User: The target is a guanylate kinase-like domain-containing protein from the Parcubacteria group, and the binder is a nanobody; residues are numbered straight along each chain.
Target sequence: MEAVTVKQVVVIAGPSGSGKNVVINEILKRYPNCARLVTATTRAMRPGEQEGVDYYFMSQEQFDEQLSAGNILEHRFVPALNTYYGTYLPDLAKRMSEGKIVFAQVDIEGARLLKSRYGATTIFIMPESLEQFRARLHVRNPEWSEIEFKARMKVTEQELHEHAPQYDYRIVNADGKLEDTLREVVEIMQKEGYNLST
Starting nanobody, the first parent sequence: QVQLVESGGGLVQPGRSLRLSCAASGYNISRSVMAWYRQAPGKQRELVASITTTVETDYADSVKGRFTISRDNGKNTVYLQMNSLKPEDTAVYYCNVLSRDYWGQGTQVTVSS

In silico complex, binder last:
Amino acid sequence: MEAVTVKQVVVIAGPSGSGKNVVINEILKRYPNCARLVTATTRAMRPGEQEGVDYYFMSQEQFDEQLSAGNILEHRFVPALNTYYGTYLPDLAKRMSEGKIVFAQVDIEGARLLKSRYGATTIFIMPESLEQFRARLHVRNPEWSEIEFKARMKVTEQELHEHAPQYDYRIVNADGKLEDTLREVVEIMQKEGYNLST
Amino acid sequence: QVQLVESGGGLVQPGRSLRLSCAASGYNISRSVMAWYRQAPGKQRELVASITTTVETDYADSVKGRFTISRDNGKNTVYLQMNSLKPEDTAVYYCNVLSRDYWGQGTQVTVSS
């Protein structure tokens, strides 16, 4: 029997509050050969967290070294925490070598890179409506001013209009319909040649 | 390599004006909502002004009528015109690509007599 190349990287994207994390978490519960890409961070480990499980905890100097080495795919700075977070490619390589299907949460540029380098299927999680999304965003960010909410809503509108069409698949995650969303994701992965196991 | 570089800050007397610039490299700002934030000592960083790709603008109440955000997509630069400056406008001002949380290093504005 000749060796078969099996896809191992899936991109899940969508605006904040679209339910991306819930979708990934439920897949991980049901399919033991799936894993989440673990992020690098410059903040200190909190009680109960573990290195290489919750995050790769780094000094600022170590993070800068990883960034210079091309090991950080995307990064962002969170001013309120004085903390960098970065998508950590060595974790991707580690999980793939373990035979895992790896879920990556990245933006459109990261999605294009992972698709070109690893043949990743890219899935965008759509909110049911802008009104539903606004309600979710408000609950998650009660400290934001009205102008911050307005600005963030304009960003989401642009993402839905300009970025979502560039992904391979778009799935609506409606309130109360998580099982339908999960079924769609699994069906896409099976269609695209991922070897899901229970 | 995305880089945002703010400039134009300084020490000025109340009632005067400053114009801040944010020059971007490694990223095309024409496709993004751009924002100016500020952070005074001991305060949280707050959004001051935003501008969409269709040149729609919004302002915090504290600066409305005095500050104007604009963009020059040809120069890949965002501006903040600050008129009638007050001591409470004293802060480090940061440029931000809102969708990506790309931040500049900031430029200090100090308004005092």
């Amino acid at each position: 029997m000749e060796a078969v190349t099996v896809k191992q990287v899936v991109v899940i994207a969508g605006p904040s509050g679209s339910g991306k994390n819930v979708v990934i978490n439920e897949i991980l519960k049901r399919y033991p050969n799936c894993a989440r890409l673990v992020t690098a961070t410059t903040r200190a480990m909190r009680p109960g967290e573990q290195e290489g499980v919750d995050y790769y905890f780094m000094s600022q100097e170590q993070f800068d070294e990883q960034l210079s080495a091309g090991n950080i795919l995307e990064h962002r700075f969170v001013p309120a925490l004085n903390t960098y977070y970065g998508t950590y490619l060595p974790d991707l390589a580690k999980r793939m070598s373990e035979g895992k299907i790896v879920f990556a949460q990245v933006d459109i540029e990261g999605a294009r890179l992972l698709k070109s380098r690893y043949g990743a299927t890219t899935i965008f999680i759509m909110p049911e409506s802008l009104e539903q999304f606004r309600a979710r965003l408000h609950v998650r960010n009660p400290e934001w001013s009205e102008i911050e909410f307005k600005a963030r809503m304009k960003v989401t509108e642009q993402e839905l209009h300009e970025h979502a069409p560039q992904y391979d698949y778009r799935i609506v995650n409606a309130d109360g319909k998580l099982e339908d969303t999960l079924r769609e994701v699994v069906e896409i992965m099976q269609k695209e040649g991922y070897n899901l196991s229970t | 390599q995305v880089q945002l570089v703010e400039s134009g800050g300084g020490l000025v007397q109340p009632g005067r004006s400053l114009r801040l610039s944010c020059a971007a490299s490694g990223y095309n700002i024409s496709r993004s909502v751009m924002a100016w934030y500020r952070q005074a000592p001991g305060k949280q960083r707050e959004l001051v002004a935003s501008i969409t790709t269709t040149v729609e603008t919004d302002y915090a109440d504290s600066v409305k009528g005095r500050f104007t955000i604009s963009r020059d997509n040809g120069k890949n630069t965002v501006y903040l015109q600050m008129n009638s400056l007050k001591p409470e406008d004293t802060a480090v001002y940061y440029c931000n690509v809102l969708s990506r949380d790309y931040w500049g290093q900031g430029t200090q504005v100090t308004v005092s007599s």
The structures and the direction of each binding change are computed, and no measurement has confirmed them. The first variant carries two edits, Ser32 to Asp and Asp58 to Thr. In the parent sequence, binder Ser32 only grazes target Gln158, while binder Asp58 packs against target Ile147 and Lys150 and forms a salt bridge with Lys150. Should this variant bind worse than the parent?

Model: Yes, much worse, by prediction, so the parent sequence stays. The model finds no dependable placement for this variant, so there are no new contacts to read. Thr58 has no charge to offer Lys150, which may contribute, but the two edits can't be separated.

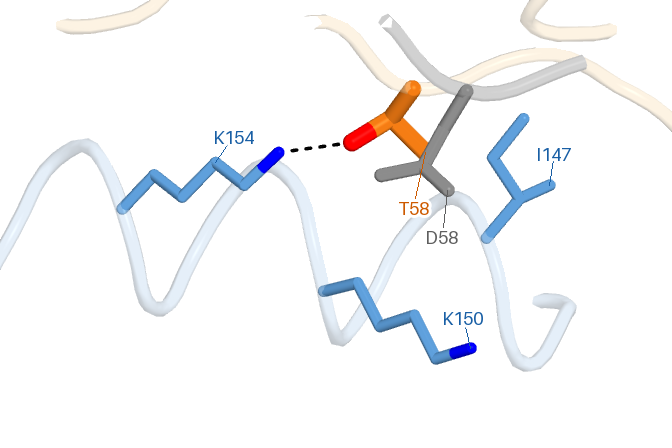
Asp58 to Thr, with target Ile147, Lys150 and Lys154; the old side chain is gray, the new one orange and the target blue. Each close-up shows one of several predicted models, with close polar atoms joined by dashes; a bond that most other predictions lack is treated as absent in the text.

User: Next come Glu56 to Asp and Leu98 to Ile. Binder Glu56 has a salt bridge with target Lys154. Leu98 packs on target Ala151, Arg152 and Val155, and its backbone hydrogen-bonds to Arg152. Would you expect these edits to help the binder engage the target?

Model: No, the prediction is that they hinder it, and the parent sequence is kept. Asp56 only brushes Lys154, and Ile98 keeps the backbone hydrogen bond but loses Ala151. Binder Asp101 also loses its salt bridge with Arg152, although Asp58 gains one with Lys154 and Arg100 one with Glu74. Asp is shorter than Glu, which may explain the weaker hold on Lys154.

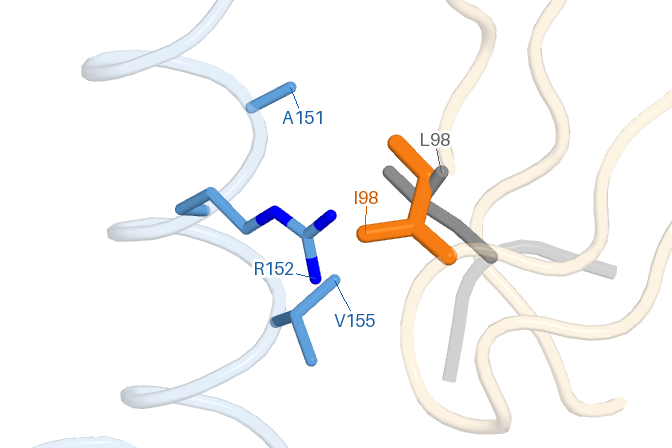
Leu98 to Ile beside target Ala151, Arg152 and Val155.

User: Now Leu98 to Gly together with Asp101 to Trp. Leu98 has the contacts just described, and binder Asp101 makes a salt bridge with target Arg152. Do these edits reduce the predicted affinity?

Model: Yes, they are predicted to reduce it greatly, so the parent sequence is unchanged. The model gives no reliable pose. Gly98 has no side chain to fill Leu98's place against the target, a likely part of the loss, though the Trp101 edit came with it and may share the blame.

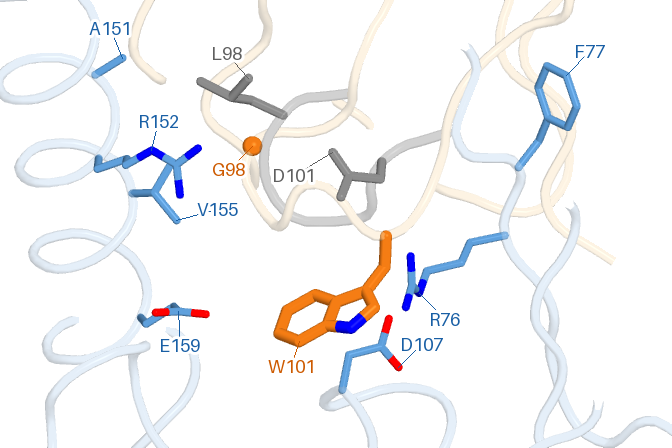
Asp101 to Trp and Leu98 to Gly, with target Arg76, Phe77, Asp107, Ala151, Arg152, Val155 and Glu159.

User: What about Val33 to Pro with Leu98 to Tyr? Binder Val33 packs on target Val155, and Leu98 sits on Ala151, Arg152 and Val155. In what direction, if any, would this move binding?

Model: Sharply downward, by prediction, and the parent sequence remains. Again the binder has no trustworthy position, so the contacts can't explain the result. Tyr is larger and more polar than Leu and may suit the surface around Ala151 poorly, but Pro33 could equally be responsible.

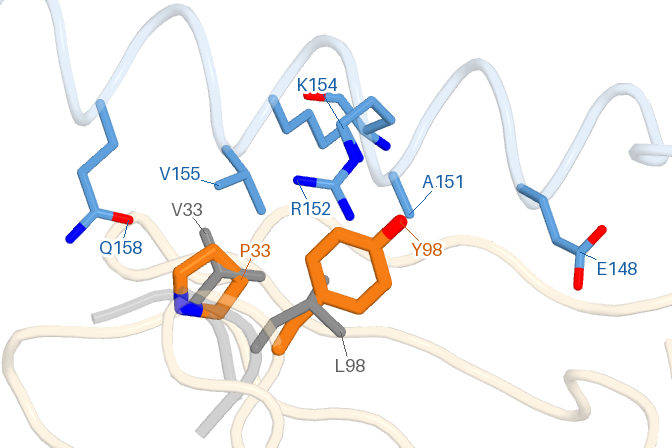
Leu98 to Tyr and Val33 to Pro, with target Glu148, Ala151, Arg152, Lys154, Val155 and Gln158.

User: The next variant has Asp101 to Tyr and Tyr102 to Leu. Asp101 holds its salt bridge with target Arg152, and binder Tyr102 just reaches target His75. Is it correct to say that this variant outperforms the parent in predicted binding?

Model: Correct, it is predicted to bind better, and it becomes the new parent sequence. Tyr101 packs on target Arg76 and Arg152, hydrogen-bonds to Arg152, and pairs backbone to backbone with Phe77. Leu102 touches His75 as lightly as Tyr102 did. An aromatic, polar side chain between two arginines may offer more than one acid did, though the edits were not tested apart.

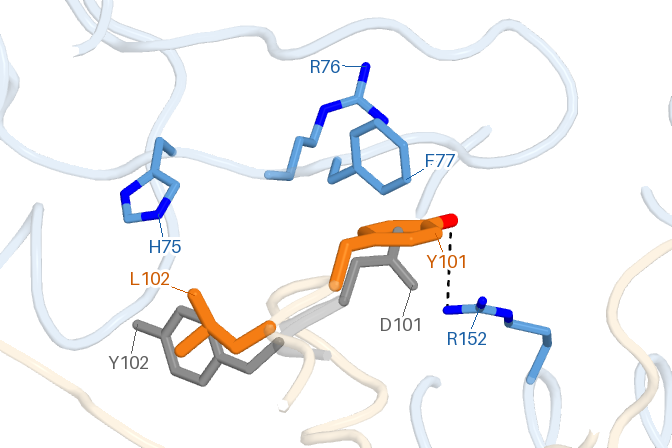
Asp101 to Tyr and Tyr102 to Leu near target His75, Arg76, Phe77 and Arg152.

User: From that parent, take Ser32 to Leu and Arg100 to Tyr. Ser32 grazes target Gln158, and binder Arg100 has a salt bridge with target Asp107. Is this variant likely to bind worse than the parent?

Model: Yes, far worse in the prediction, so the parent sequence holds. No convincing pose emerges. Tyr100 lacks the positive charge that Arg100 offers Asp107, which is a plausible cause, but Leu32 can't be cleared.

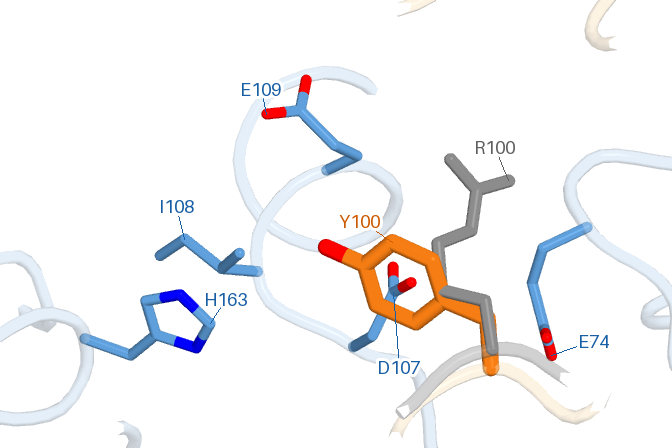
Arg100 to Tyr, with target Glu74, Asp107, Ile108, Glu109 and His163.

User: Consider Tyr59 to Ala and Leu98 to Arg. Binder Tyr59 makes slight contact with target Ile147, while Leu98 keeps its packing on Ala151, Arg152 and Val155. Would you expect these edits to help?

Model: No, they are predicted to hinder engagement severely, and the parent sequence stays in place. The model can't settle where this binder sits. Arg98 would put a positive charge near target Arg152, so repulsion may contribute, with the share of Ala59 unknown.

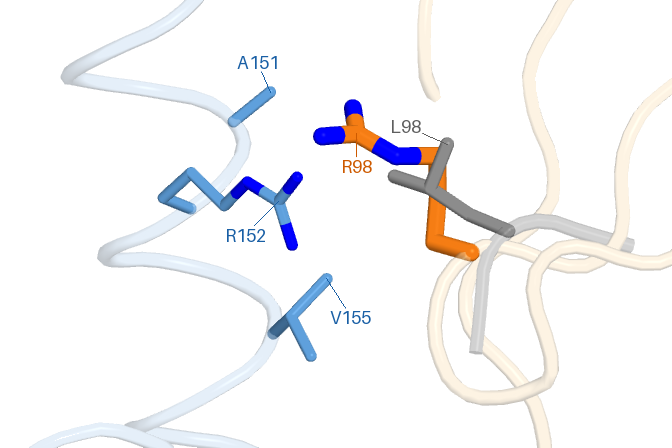
Leu98 to Arg beside target Ala151, Arg152 and Val155.

User: Now Val33 to Ile and Ser99 to Arg. Val33 packs on target Val155, and binder Ser99 hardly meets that same residue. Does this variant have a lower predicted affinity?

Model: No, the predicted affinity rises, and this variant becomes the parent sequence. Ile33 reaches target Lys154 as well as Val155. Arg99 forms salt bridges with Asp107 and Glu109 and packs on Val155 and His163. Opposite charges and a slightly larger greasy side chain plausibly help, but the pair doesn't show which matters more.

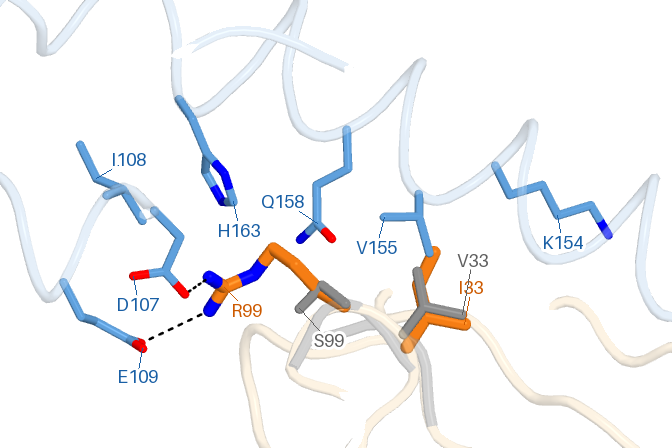
Ser99 to Arg and Val33 to Ile, with target Asp107, Ile108, Glu109, Lys154, Val155, Gln158 and His163.

User: Next are Glu56 to Asp and Arg99 to Gly. Glu56 has its salt bridge with target Lys154, and Arg99 has the contacts you just listed. Which way should binding move, if at all?

Model: Downward, by prediction, so the parent sequence is retained. Asp56 has no steady contact, and Gly99 only skims target Arg152 and Val155. Asp58 gains a salt bridge with Lys154, but Leu98's backbone hydrogen bond to Arg152, Arg100's salt bridge with Glu109 and Tyr101's packing on Arg152 all go. This broad loss of contacts probably matters more than any single one.

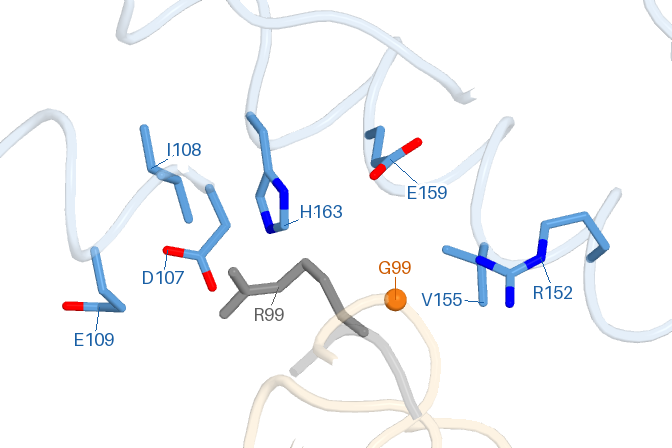
Arg99 to Gly, with target Asp107, Ile108, Glu109, Arg152, Val155, Glu159 and His163.

User: Then Arg99 to Thr with Tyr101 to Asp. Arg99 pairs with target Asp107 and Glu109 and packs on Val155 and His163; Tyr101 packs on Arg76 and Arg152. Does this variant outperform the parent in the predictions?

Model: Incorrect to expect that: it is predicted to do far worse, and the parent sequence is not replaced. Thr99 packs only on Val155, and Asp101 makes a salt bridge with Arg76. Binder Arg45 loses target Pro79, Leu98 its backbone hydrogen bond, and Arg100 its link to Glu109. One new charge pair apparently can't replace Tyr101's wider contacts, though Thr99 may add to the loss.

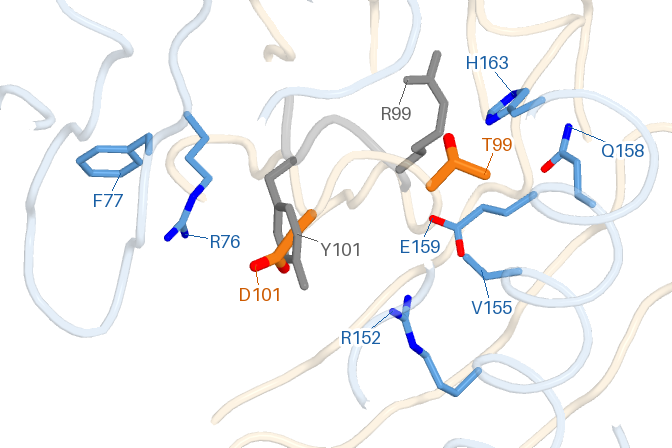
Arg99 to Thr and Tyr101 to Asp, with target Arg76, Phe77, Arg152, Val155, Gln158, Glu159 and His163.

User: Tyr27 to Pro and Arg100 to Trp come next. Binder Tyr27 lightly contacts target Glu109, and Arg100 forms salt bridges with Asp107 and Glu109. Should we expect weaker binding than the parent's?

Model: Yes, much weaker, by prediction, and the parent sequence carries on. Pro27 has no lasting contact, and Trp100 meets target His75, Arg76 and Phe77 only in passing. Trp can't supply the positive charge that the two acids had from Arg100, a likely reason, although Pro27 is not excluded.

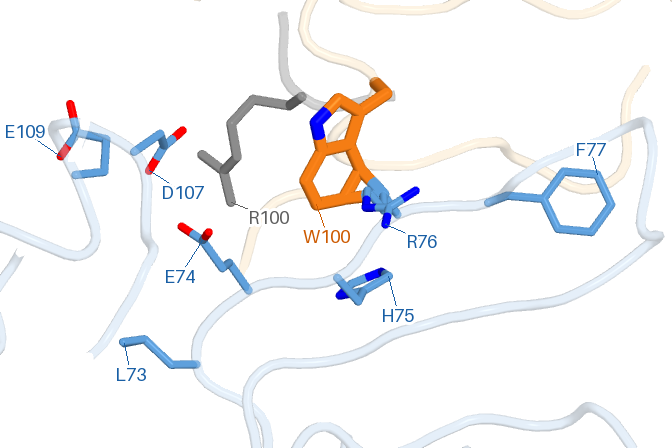
Arg100 to Trp, with target Leu73, Glu74, His75, Arg76, Phe77, Asp107 and Glu109.

User: How about Ser50 to Ile and Arg100 to Tyr? Binder Ser50 scarcely touches target Ala151, and Arg100 has its salt bridges with Asp107 and Glu109. Would these edits help the binder engage?

Model: No, the prediction is a large loss, so the parent sequence survives. Ile50 does pack on target Ala151 and Lys154, but Tyr100 only skims Arg76 and Asp107. Asp58 loses its packing on Ile147, and Arg99 its salt bridge with Glu109. The missing charge at 100 may outweigh the gain at 50.

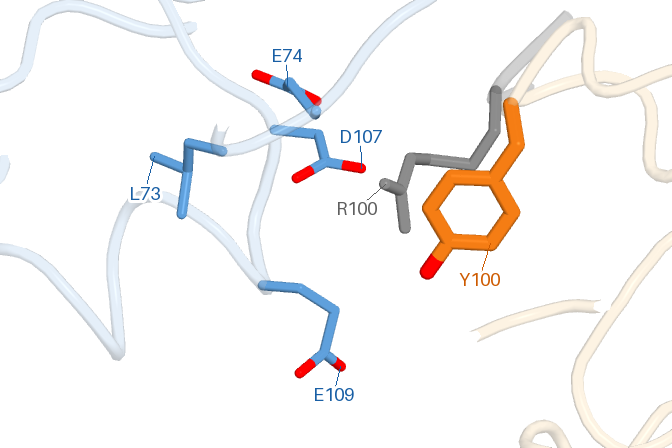
Arg100 to Tyr, with target Leu73, Glu74, Asp107 and Glu109.

User: Now Thr52 to Ser and Arg99 to Leu. Binder Thr52 packs on target Lys154, and Arg99 still pairs with Asp107 and Glu109 and packs on Val155 and His163. Does this reduce the predicted affinity?

Model: Yes, greatly, and the parent sequence is kept. Ser52 loses Lys154, and Leu99 retains only Val155. Tyr37 also loses its packing on target Glu148, Leu98 its backbone hydrogen bond, and Tyr101 its packing on Arg152. Ser's smaller side chain may explain the lost Lys154 contact, but the edits' separate costs are unknown.

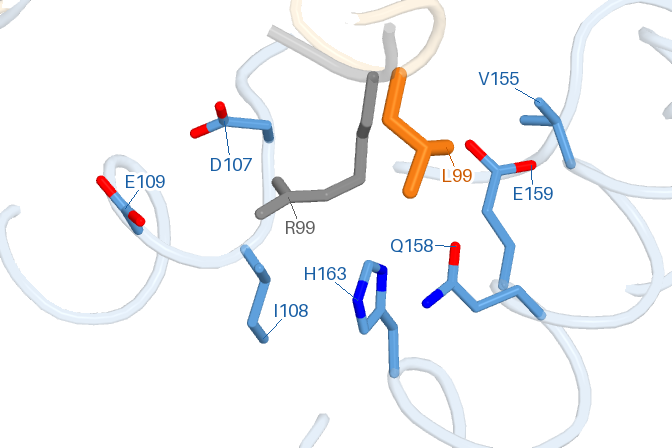
Arg99 to Leu, with target Asp107, Ile108, Glu109, Val155, Gln158, Glu159 and His163.

User: The following variant pairs Ser50 to Phe with Arg100 to Lys. Ser50 barely meets target Ala151, and Arg100 makes salt bridges with Asp107 and Glu109. In what direction would binding go?

Model: Upward, by prediction, and this variant is the new parent sequence. Phe50 packs on target Ile147, Lys150, Ala151 and Lys154, while Lys100 keeps both salt bridges. Asp58 gives up its packing on Ile147. The large greasy ring probably helps, with the positive charge at 100 preserved, but no variant isolates either edit.

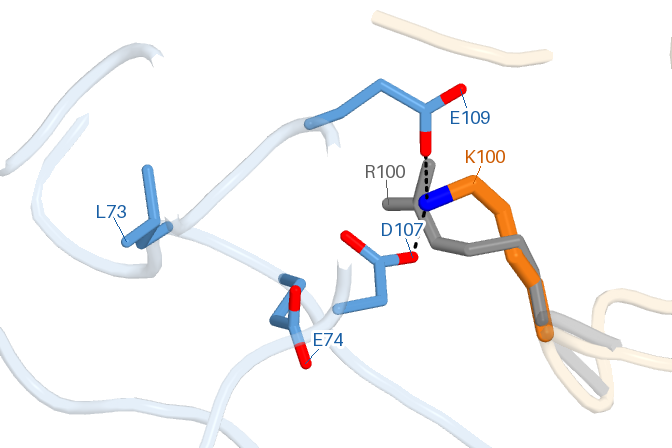
Arg100 to Lys, with target Leu73, Glu74, Asp107 and Glu109.

User: Next, Phe50 to Glu and Tyr59 to Phe. Phe50 has the four contacts just named, and Tyr59 touches target Ile147 weakly. Is it right that this variant beats the parent in predicted binding?

Model: No, it is predicted to fall far below, so the parent sequence stands. Glu50 packs on target Ala151 and Lys154 and gains a salt bridge with Lys154, but loses Ile147 and Lys150. Phe59 touches Ile147 as weakly as before, and Asp58 packs there again. The salt bridge seems not to repay the lost greasy surface.

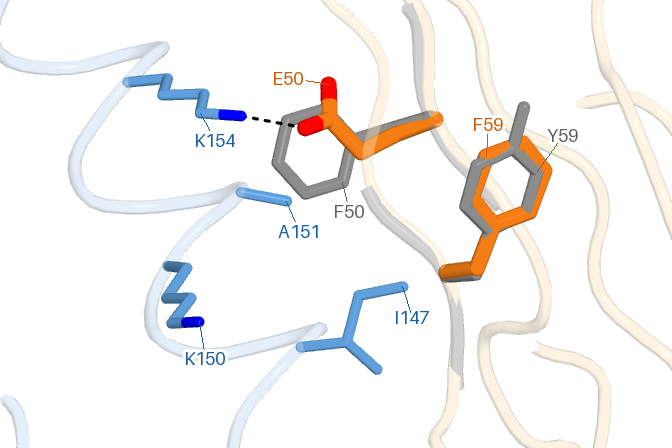
Phe50 to Glu and Tyr59 to Phe, with target Ile147, Lys150, Ala151 and Lys154.

User: Try Leu98 to Trp and Leu102 to Gln. In this parent, Leu98 packs on target Ala151 and Val155, and Leu102 packs on His75. Should the variant bind worse?

Model: Yes, far worse in the prediction, and the parent sequence doesn't change. Trp98 packs on Ala151, Arg152 and Val155, yet Gln102 only grazes His75. Tyr37 loses its hydrogen bond and packing with target Glu148, Arg99 its salt bridge with Asp107, and binder Lys64 comes near Lys150, a like charge. Trp's bulk may disturb these neighbours, though Gln102 could contribute.

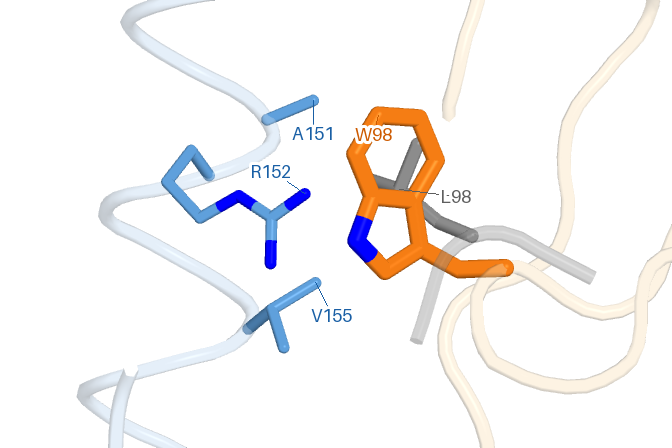
Leu98 to Trp beside target Ala151, Arg152 and Val155.

User: And Thr52 to Ile with Arg99 to Ala? Thr52 packs on target Lys154; Arg99 pairs with Asp107 and Glu109 and packs on Val155 and His163. Would this help engagement?

Model: No, predicted engagement is about the same, so the parent sequence remains. Ile52 still packs on Lys154, while Ala99 barely reaches Val155. Losing two salt bridges at no predicted cost is surprising. Either Arg99 adds little here or the greasier Ile52 compensates, and the contacts don't say which.

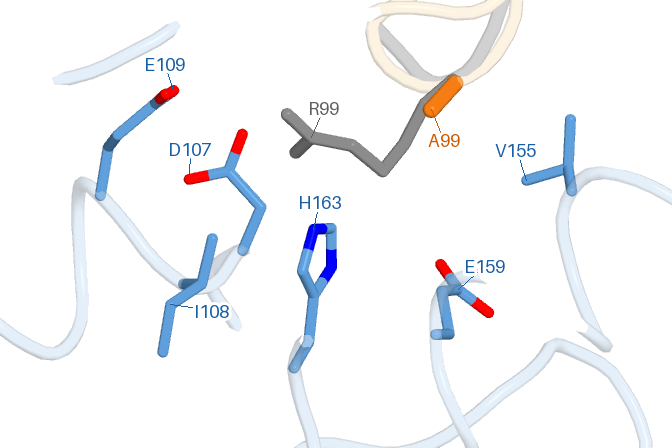
Arg99 to Ala, with target Asp107, Ile108, Glu109, Val155, Glu159 and His163.

User: Which sequence is the overall best, then?

Model: It is the parent sequence set by the Phe50 and Lys100 variant. It differs from the start by Ile33, Phe50, Arg99, Lys100, Tyr101 and Leu102, and is predicted to bind far better.
Best design: QVQLVESGGGLVQPGRSLRLSCAASGYNISRSIMAWYRQAPGKQRELVAFITTTVETDYADSVKGRFTISRDNGKNTVYLQMNSLKPEDTAVYYCNVLRKYLWGQGTQVTVSS

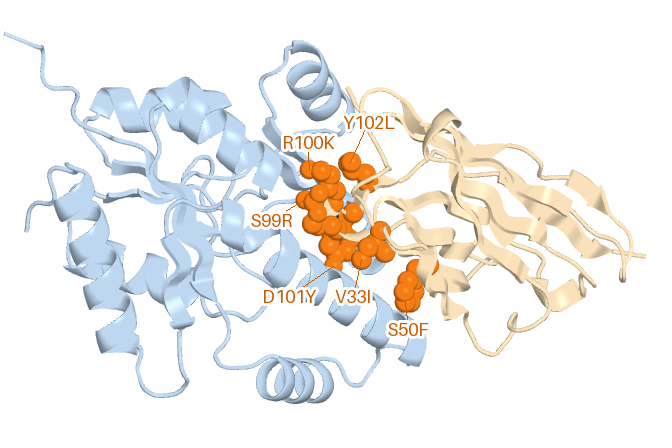
The whole complex, target pale blue and binder pale orange, with the side chains that differ from the start as orange spheres.

User: What does this target want from a binder?

Model: The predictions favor a greasy centre with charges matched around it. At 98, keep Leu against target Ala151 and Val155: Ile, Gly, Tyr, Arg and Trp all appear in weaker variants, though always beside another edit. At 33, Ile suits Val155 and Lys154. At 50, Phe covers Ile147, Ala151 and the neighbouring lysines, and Glu there looks poor.

Position 100 needs a positive charge facing Asp107 and Glu109. Lys keeps it, while Tyr and Trp accompany large predicted losses. At 101, Tyr suits Arg76 and Arg152 better than Asp does. Toward Lys150 and Lys154, keep acids at 58 and 56; the shorter Asp56 appears only in weaker variants. Position 52 should keep its packing on Lys154, as Thr and Ile do and Ser does not.

Position 99 is less certain: Arg arrives with a gain, yet Ala, paired with Ile52, holds level. Avoid giving up the charge at 100 or reshaping 98, and test paired edits singly before assigning credit.